Engineer: What surface of the target does this nanobody cover?

Analyst: A patch of helices and a connecting loop on a Tex-like N-terminal domain-containing protein from an unclassified Paenibacillus, where charged side chains mix with a few nonpolar ones. All structures and binding effects here are predictions, not experimental findings.

Engineer: The target sequence is: MERQIAAELQIPPGKVKATVALLNEGNTIPFIARYRKEMTGELDENQLRAIEERLAYLRSLEDRKREVARLIDEQGKLTEALARSIEQATKLQEVEDLYRP

The starting nanobody, numbered sequentially along its chain, is: QVQLVESGGGLVQAGGSLRLSCAASGFTVSSYVMHWYRQAPGKEREWVAAIAPGNGDTHYADSVKGRFTISRDNAKNTVYLQMNSLKPEDTAVYYCNVRTFSGVVLISSYWGQGTQVTVSA

Folding the sequences together gives this model.
């Protein structure tokens, strides 16, 4: 997840990891930008917010993938090919399209 | 080492009942979706029923709804299939199955050896 965010935003993975750790501690973006700038390697507020937004989206995507895979499996319809397609989806809409029987 | 051992099959007259057991080892049955499948001679393996992890929600193929009940006993790490109102078309080898995942990635699918159910007219 962090490596994907780093690649998409063109931010070094170490800086993304540090930002995610601070967000997991409950720190707000303005606080990190002002008082934790050294820890993130001087990321600005726009970069921090982009990380936060992308992290939230990717977490929702993974949660939905797990739910969809389980629901399909409970109906006896989960094939290896379909499980792989769910894993490879990059957008929530793609996951929803795979779930529709 | 994951193992599934089915038992309880046999010969029964149409309209009769039979209870199948699937004894599991190497994992906890309440933590995974547990399935029953069946395969009649010359046919593809057919999904029959599933029981969800945790809350134990159950799901059934249309051909067995209202007649079959999947359940589990967590203390015995065992899954059951109660089959009522049996029909000749229920004749098959019945298999227990579990799939393991990392996230959404299928790691392995495990099958038992199967137990024969024969329903005479």
């Amino acid at each position: 997840m962090e490596r994907q965010i780093a690649a998409e935003l063109q931010i070094p993975p170490g800086k993304v990891k540090a930002t995610v750790a601070l967000l997991n501690e409950g720190n707000t973006i303005p606080f990190i930008a002002r008082y934790r700038k050294e820890m993130t390697g001087e990321l600005d507020e726009n970069q921090l917010r982009a990380i936060e937004e992308r992290l939230a989206y990717l977490r929702s995507l993974e949660d939905r993938k797990r739910e969809v895979a389980r629901l399909i499996d409970e109906q006896g319809k989960l094939t290896e090919a379909l499980a792989r397609s769910i894993e490879q989806a990059t957008k929530l809409q793609e996951v929803e399209d795979l779930y529709r029987p | 080492q994951v193992q599934l051992v089915e038992s309880g099959g046999g010969l029964v007259q149409a309209g009769g009942s039979l209870r199948l057991s699937c004894a599991a080892s190497g994992f906890t049955v309440s933590s995974y979706v547990m399935h029953w499948y069946r395969q009649a001679p010359g046919k593809e393996r057919e999904w029959v029923a599933a029981i969800a992890p945790g809350n134990g929600d159950t799901h059934y193929a249309d051909s067995v709804k209202g007649r079959f009940t999947i359940s589990r006993d967590n203390a015995k790490n065992t899954v059951y299939l109660q089959m009522n109102s049996l029909k000749p078309e229920d004749t098959a080898v019945y298999y227990c199955n579990v799939r393991t995942f990392s996230g959404v990635v299928l790691i392995s699918s495990y099958w038992g050896q199967g137990t024969q159910v024969t329903v005479s007219a």

Round 1 makes V33P and V104A. In the binder's CDR1, V33 touches target D73 and E74; in CDR3, V104 touches target K65, R66, I86 and E87. Could the pair cost the binder some grip?

Analyst: Yes, the predicted grip loosens, and both are dropped. No reliable bound arrangement emerges. Proline may distort the backbone and alanine offers less packing surface, but their effects cannot be separated.

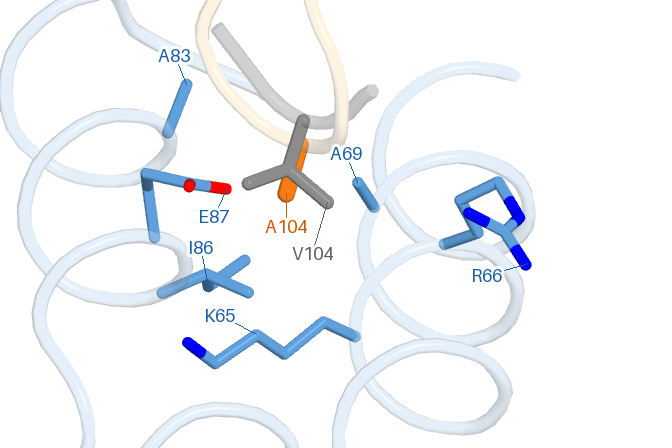
V104A beside target K65, R66, I86 and E87, with the old side chain gray, the new one orange and target residues blue. Each close-up shows one of several predicted models, with close polar atoms joined by dashes; some don't hold up in repeat predictions, and the text doesn't count them.

Engineer: Round 2 changes CDR3's V105, which rests against target E87. Does V105A leave affinity intact?

Analyst: Predicted affinity actually increases, making this the parent sequence for further changes. Alanine only grazes E87, so the contacts don't explain the gain.

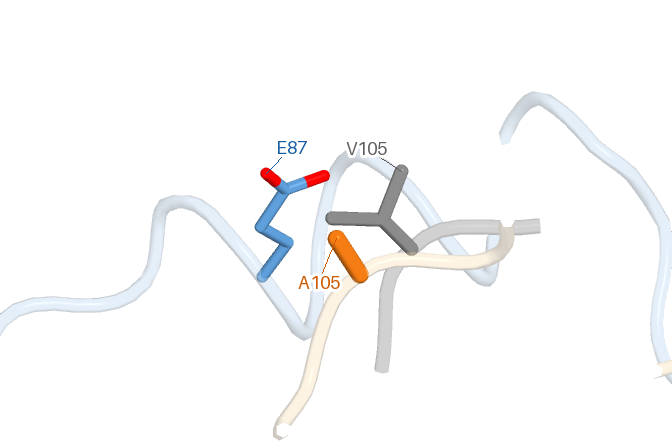
V105A beside target E87.

Engineer: Round 3 pairs V33I, at the valine touching target D73 and E74, with S109T, at a CDR3 serine without lasting contact. Is this a weaker binder?

Analyst: Stronger, in fact, by prediction, and both carry forward. I33 keeps those contacts and reaches target R70, which binder P53 releases; T109 makes no stable contact. The extra carbon at 33 may improve packing, though neither change is tested alone.

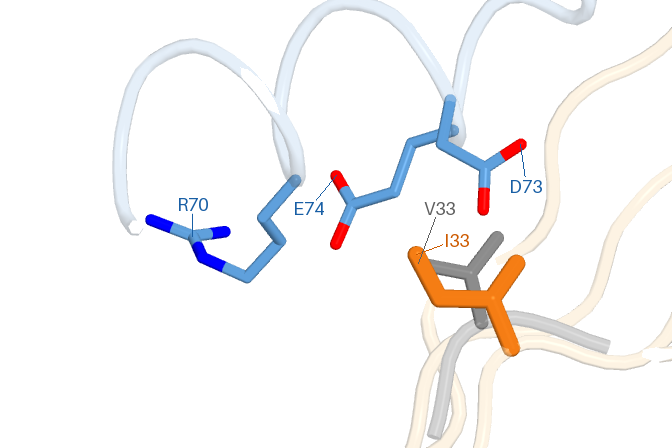
V33I with target R70, D73 and E74.

Engineer: CDR3's R99 forms a salt bridge with target D73 and a hydrogen bond to the backbone of target L78. What is the expected effect of R99W in round 4?

Analyst: It is expected to diminish binding, so arginine stays. Tryptophan lies against target D73, L78, T79, E80 and A83, and the binder shifts. Its F101 and I107 gain contacts while I33, W47 and H59 lose some. The added packing probably fails to repay the lost polar bonds and the displacement.

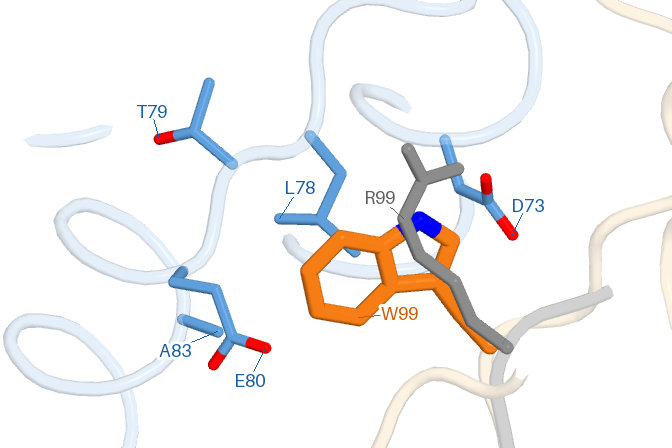
R99W among target D73, L78, T79, E80 and A83.

Engineer: Round 5 changes CDR3's F101, which leans on target L78. Does F101Y reduce affinity?

Analyst: Yes, it reduces computed affinity and is discarded. The ring meets target A69 instead. Binder I107 gains target L78 and A83, but binder V104 loses target K65 and E87, and binder L106 loses target E80. Accommodating the hydroxyl may unsettle this version of the loop.

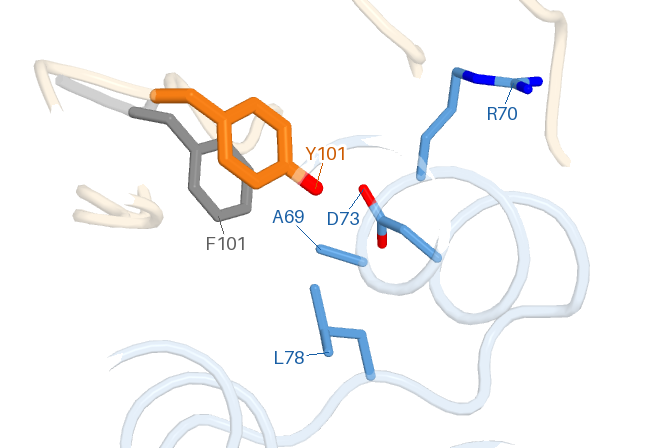
F101Y near target A69, R70, D73 and L78.

Engineer: Round 6 combines I33T, R99Y, V104Y and S108G. On the target, R70, D73 and E74 meet binder I33; D73 and L78 meet R99; and E62, K65 and E87 meet V104. CDR3's S108 has no regular partner. Could these cost some grip?

Analyst: No, the modelled grip tightens, and all four enter the parent sequence. T33 keeps target D73 and E74. Y99 gives up the salt bridge but packs against target L78 and hydrogen-bonds to its backbone. Y104 spans target E62, K65, R66 and E87, and binder F101 adds target A69. Tyrosine plausibly suits the long carbon stems of those charged residues, although credit belongs to the whole set.

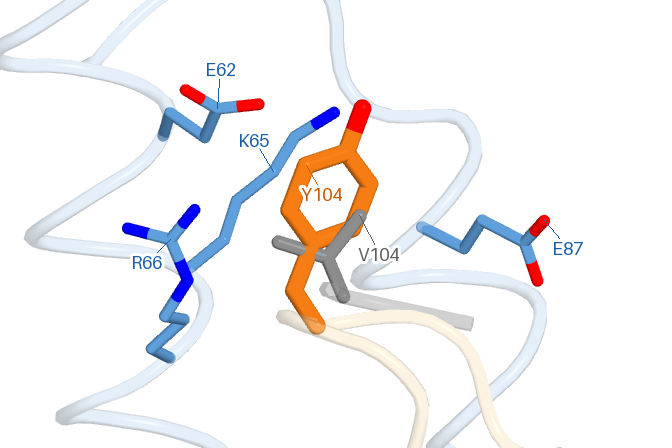
V104Y among target E62, K65, R66 and E87.

Engineer: Round 7 makes H35P, P53D, Y99W and Y104W. CDR1's H35 hydrogen-bonds to target D73, CDR2's P53 brushes target E74, and the tyrosines hold target L78 and that charged patch. Is affinity intact?

Analyst: No, predicted affinity drops sharply, and none is kept. The binder has no dependable placement. Proline cannot make histidine's hydrogen bonds, aspartate may repel E74, and the tryptophans may crowd the interface; any could contribute.

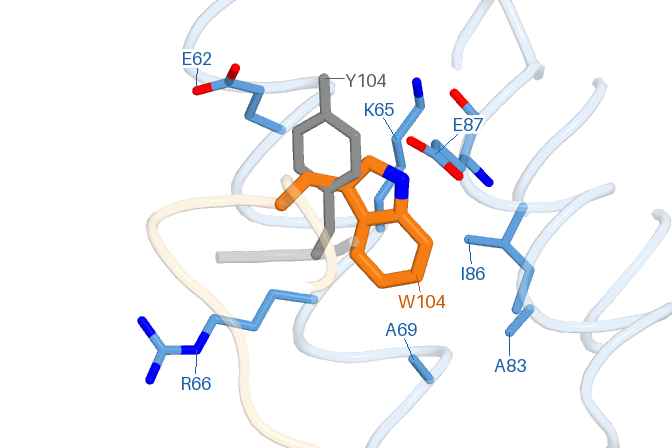
Y104W with target E62, K65, R66 and E87.

Engineer: Round 8 takes binder F101, touching target A69 and L78, and Y104, covering the charged patch. Do F101Y and Y104S make a weaker binder?

Analyst: Yes, a weaker one is predicted, so the parent sequence stands. Y101 retains only A69. S104 hydrogen-bonds to target E62 and touches K65 but loses R66 and E87, while binder H35 loses its bond to target D73's backbone. The new hydrogen bond apparently cannot offset these losses.

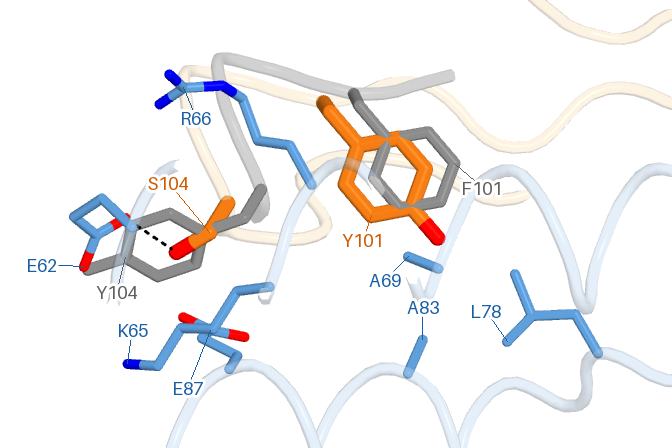
Y104S and F101Y near target E62, K65, R66, A69, L78 and E87.

Engineer: CDR2's A50 sits against target E74, and CDR3's L106 against target E80 and A83. What should I expect from A50R with L106K in round 9?

Analyst: They are expected to diminish binding greatly, and both are dropped. No trustworthy complex emerges. Positive charges near glutamates look attractive, but arginine may not fit alanine's space, and lysine may sacrifice leucine's nonpolar packing.

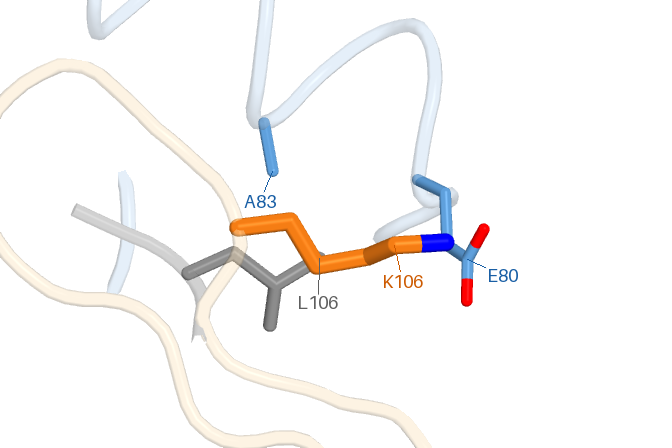
L106K laid onto the parent sequence's pose, beside target E80 and A83.

Engineer: Round 10 makes G103H and Y104E in CDR3. The glycine skims target R66, and the tyrosine covers the charged patch. Does this reduce affinity?

Analyst: Yes, computed affinity falls steeply, and neither is retained. The binding geometry is uncertain. Replacing glycine may restrict the loop's turn, while glutamate removes the ring and brings negative charge near target E62 and E87.

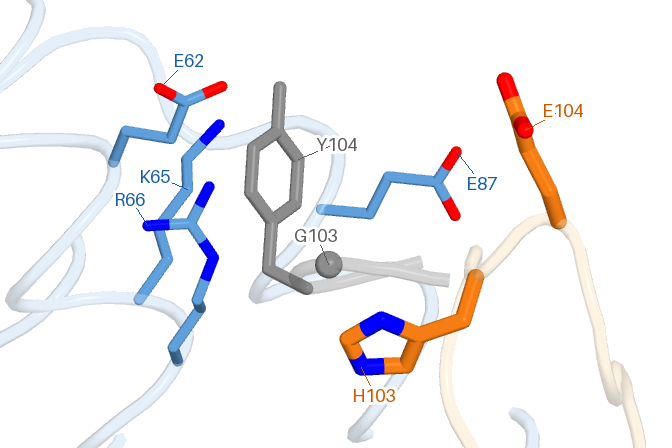
Y104E and G103H overlaid on the parent sequence's pose, with target E62, K65, R66 and E87.

Engineer: Round 11 changes only binder Y104, which contacts target E62, K65, R66 and E87. Could Y104M cost some grip?

Analyst: Yes, the predicted grip loosens greatly, so tyrosine stays. Methionine keeps K65 and R66 but misses both glutamates. Binder F101 loses target A69, though T109 picks up target E80. This suggests that a flexible hydrophobic chain cannot cover the patch as tyrosine does.

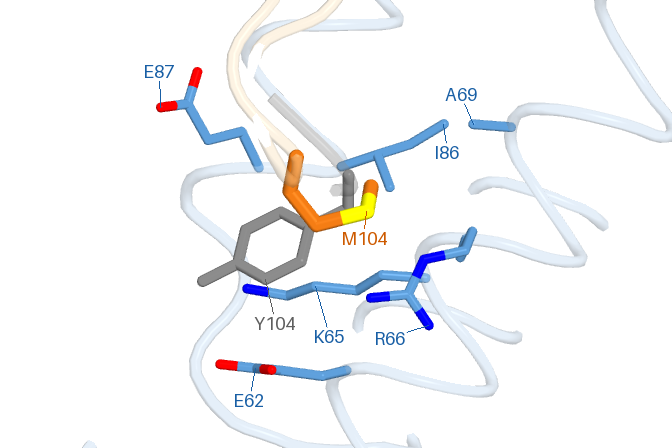
Y104M among target E62, K65, R66, A69 and E87.

Engineer: Round 12 tries Y104E alone, replacing the same ring on the same patch. Does affinity survive intact?

Analyst: No, modelled affinity plunges, and the change is rejected. There is no credible bound structure to inspect. Glutamate is damaging even without G103H, perhaps because lost packing and repulsion outweigh any attraction to target K65 and R66.

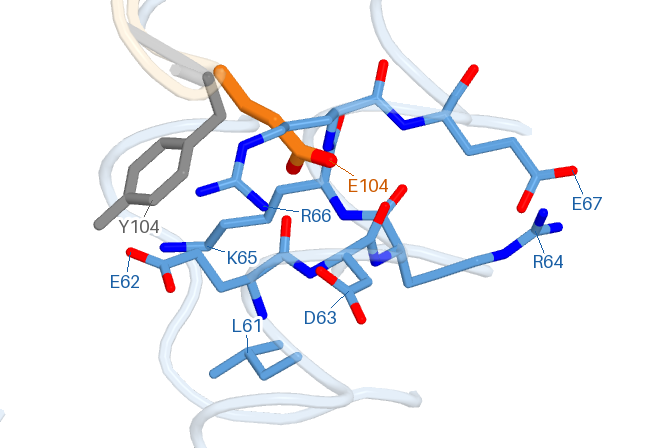
Y104E placed on the parent sequence's pose, alongside target L61 through E67.

Engineer: In round 13, binder F101 starts against target A69 and L78, with A105 just reaching target E87. Do F101Y and A105F weaken the binder?

Analyst: It is predicted to be roughly equivalent, and the parent sequence stays. Y101 keeps both partners, F105 lies against E87, and the backbone of binder L106 hydrogen-bonds to that glutamate. These additions may offset a cost of Y101, or this loop may simply tolerate it.

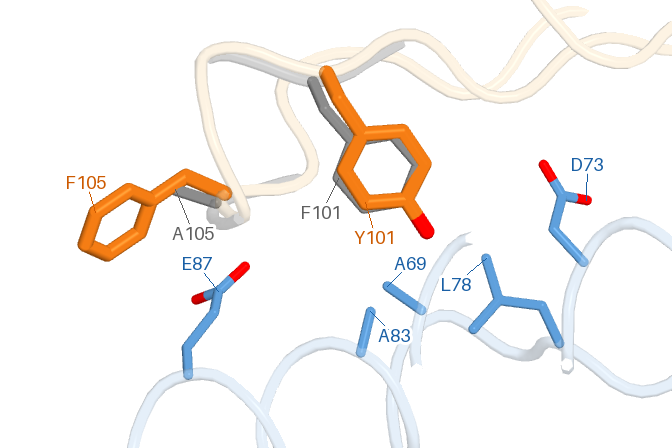
F101Y and A105F with target A69, L78 and E87.

Engineer: Round 14 makes S102R and A105V. CDR3's S102 has no persistent partner, and A105 grazes target E87. What is the expected effect?

Analyst: They are expected to enhance binding, and both carry forward. V105 packs against E87 again, while R102 finds no steady contact. Arginine might offer longer-range attraction to the acidic surface. Since alanine beat valine in round 2, either R102 supplies the gain or the altered loop now favors valine.

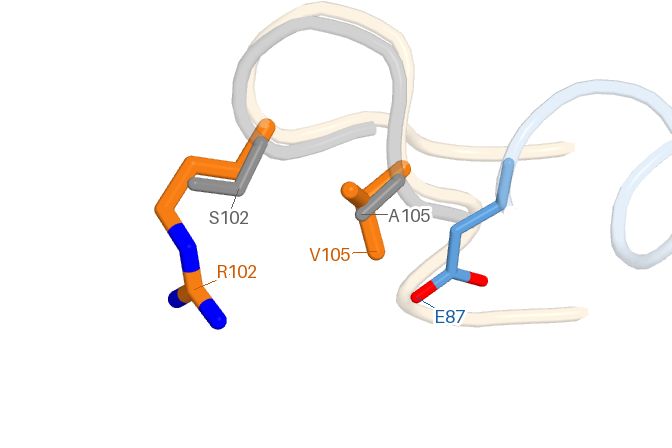
A105V and S102R with target E87.

Engineer: Round 15 pairs H59V with Y104N. CDR2's H59 rests on target E74 and hydrogen-bonds to its backbone and to target Q75; Y104 covers the charged patch. Does the pair reduce affinity?

Analyst: Yes, it severely reduces predicted affinity and is discarded. The binder cannot be placed with confidence. Valine lacks histidine's hydrogen-bonding groups and asparagine lacks tyrosine's broad face, so separate anchors may fail together.

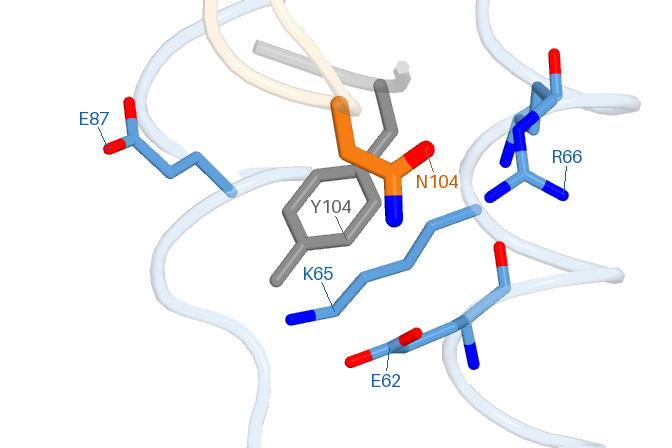
Y104N superimposed on the parent sequence's pose, near target E62, K65, R66 and E87.

Engineer: Round 16 makes T33V, Y99F, G103T and Y104F. The old residues meet, respectively, target D73 and E74, L78, the edge of R66, and the charged patch. Could this cost some grip?

Analyst: Yes, the computed grip is far looser, and the parent sequence remains. V33 keeps its partners. F99 touches target L78, E80 and A83 without the backbone hydrogen bond, T103 meets target E62, and F104 only brushes target R66. Binder A50 and P53 gain target E74 and R70, respectively. The tyrosine hydroxyls may help seat the rings, but the accompanying changes leave that uncertain.

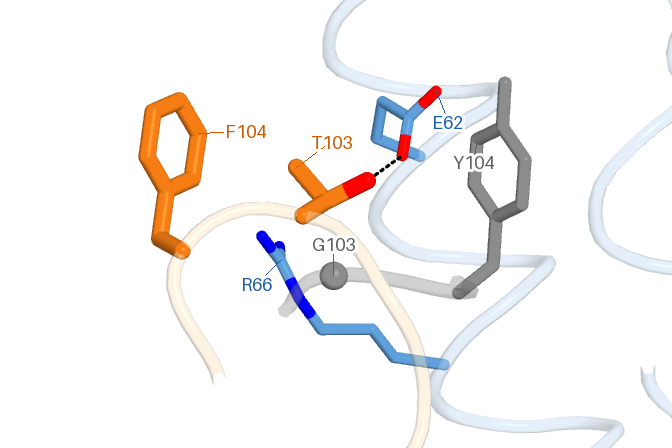
Y104F and G103T near target E62 and R66, with the old binder laid onto the new pose.

Engineer: Round 17 combines T33A, Y99R, T100G and Y104A. T33 touches target D73 and E74, Y99 holds target L78, CDR3's T100 has no stable contact, and Y104 spans the patch. Is affinity left intact?

Analyst: No, predicted affinity drops heavily, and all four are dropped. A33 keeps only E74, R99 regains the salt bridge to D73, and A104 reaches only target K65 and R66. Binder T109 loses a hydrogen bond to target E80. Smaller side chains and a floppier loop probably cost more than the salt bridge returns.

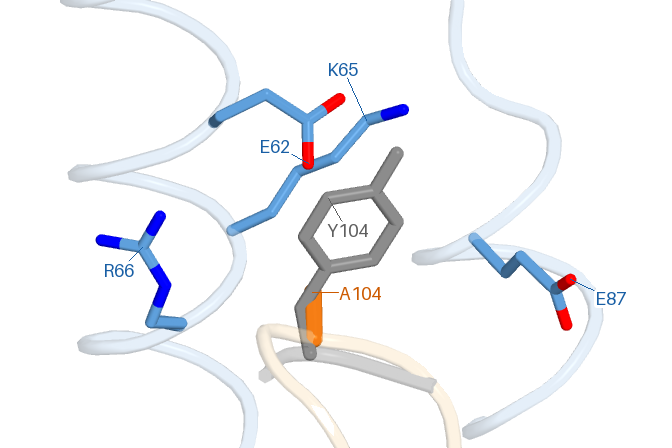
Y104A among target E62, K65, R66 and E87.

Engineer: Which design comes out best overall?

Analyst: The one from round 14, predicted to bind far better than the start. It carries V33T, R99Y, S102R, V104Y, S108G and S109T, with position 105 back at valine.

Its sequence is: QVQLVESGGGLVQAGGSLRLSCAASGFTVSSYTMHWYRQAPGKEREWVAAIAPGNGDTHYADSVKGRFTISRDNAKNTVYLQMNSLKPEDTAVYYCNVYTFRGYVLIGTYWGQGTQVTVSA

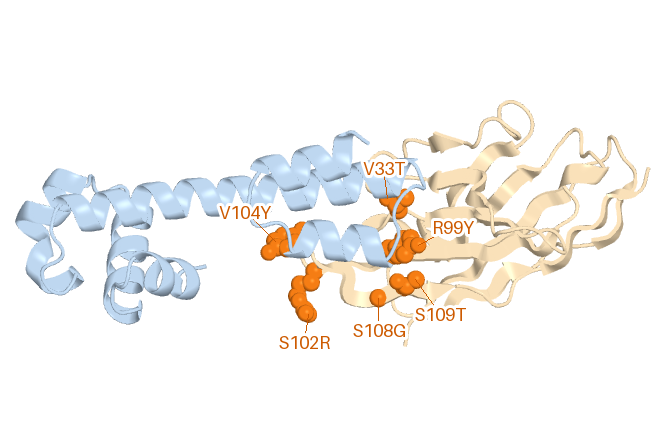
The whole final complex, with the target pale blue, the binder pale orange and side chains that differ from the start as orange spheres.

Engineer: What does this target want from a binder?

Analyst: The predictions most clearly favor tyrosine at binder 104, spread across target E62, K65, R66 and E87. Every design replacing it fares worse, although only methionine and glutamate are tested alone. Around target L78, they favor a binder with Y99, offering a ring and a hydrogen bond, and a nonpolar F101 that also reaches target A69.

The favored design keeps hydrogen-bonding histidines at 35 and 59 for target D73, E74 and Q75, compact residues at 33, 50 and 52, and framework W47 against target Q75 and G76. Its L106 supplies nonpolar packing on target E80 and A83, and its T109 offers E80 a hydrogen bond. Position 105 accepts several nonpolar sizes, depending on its neighbors.

The predictions argue against tryptophan at 99 and, less certainly because the changes come in groups, against prolines at 33 or 35 and long positive side chains at 50 or 106. Charged as this surface is, they favor close packing and well-placed hydrogen bonds over simply pairing opposite charges.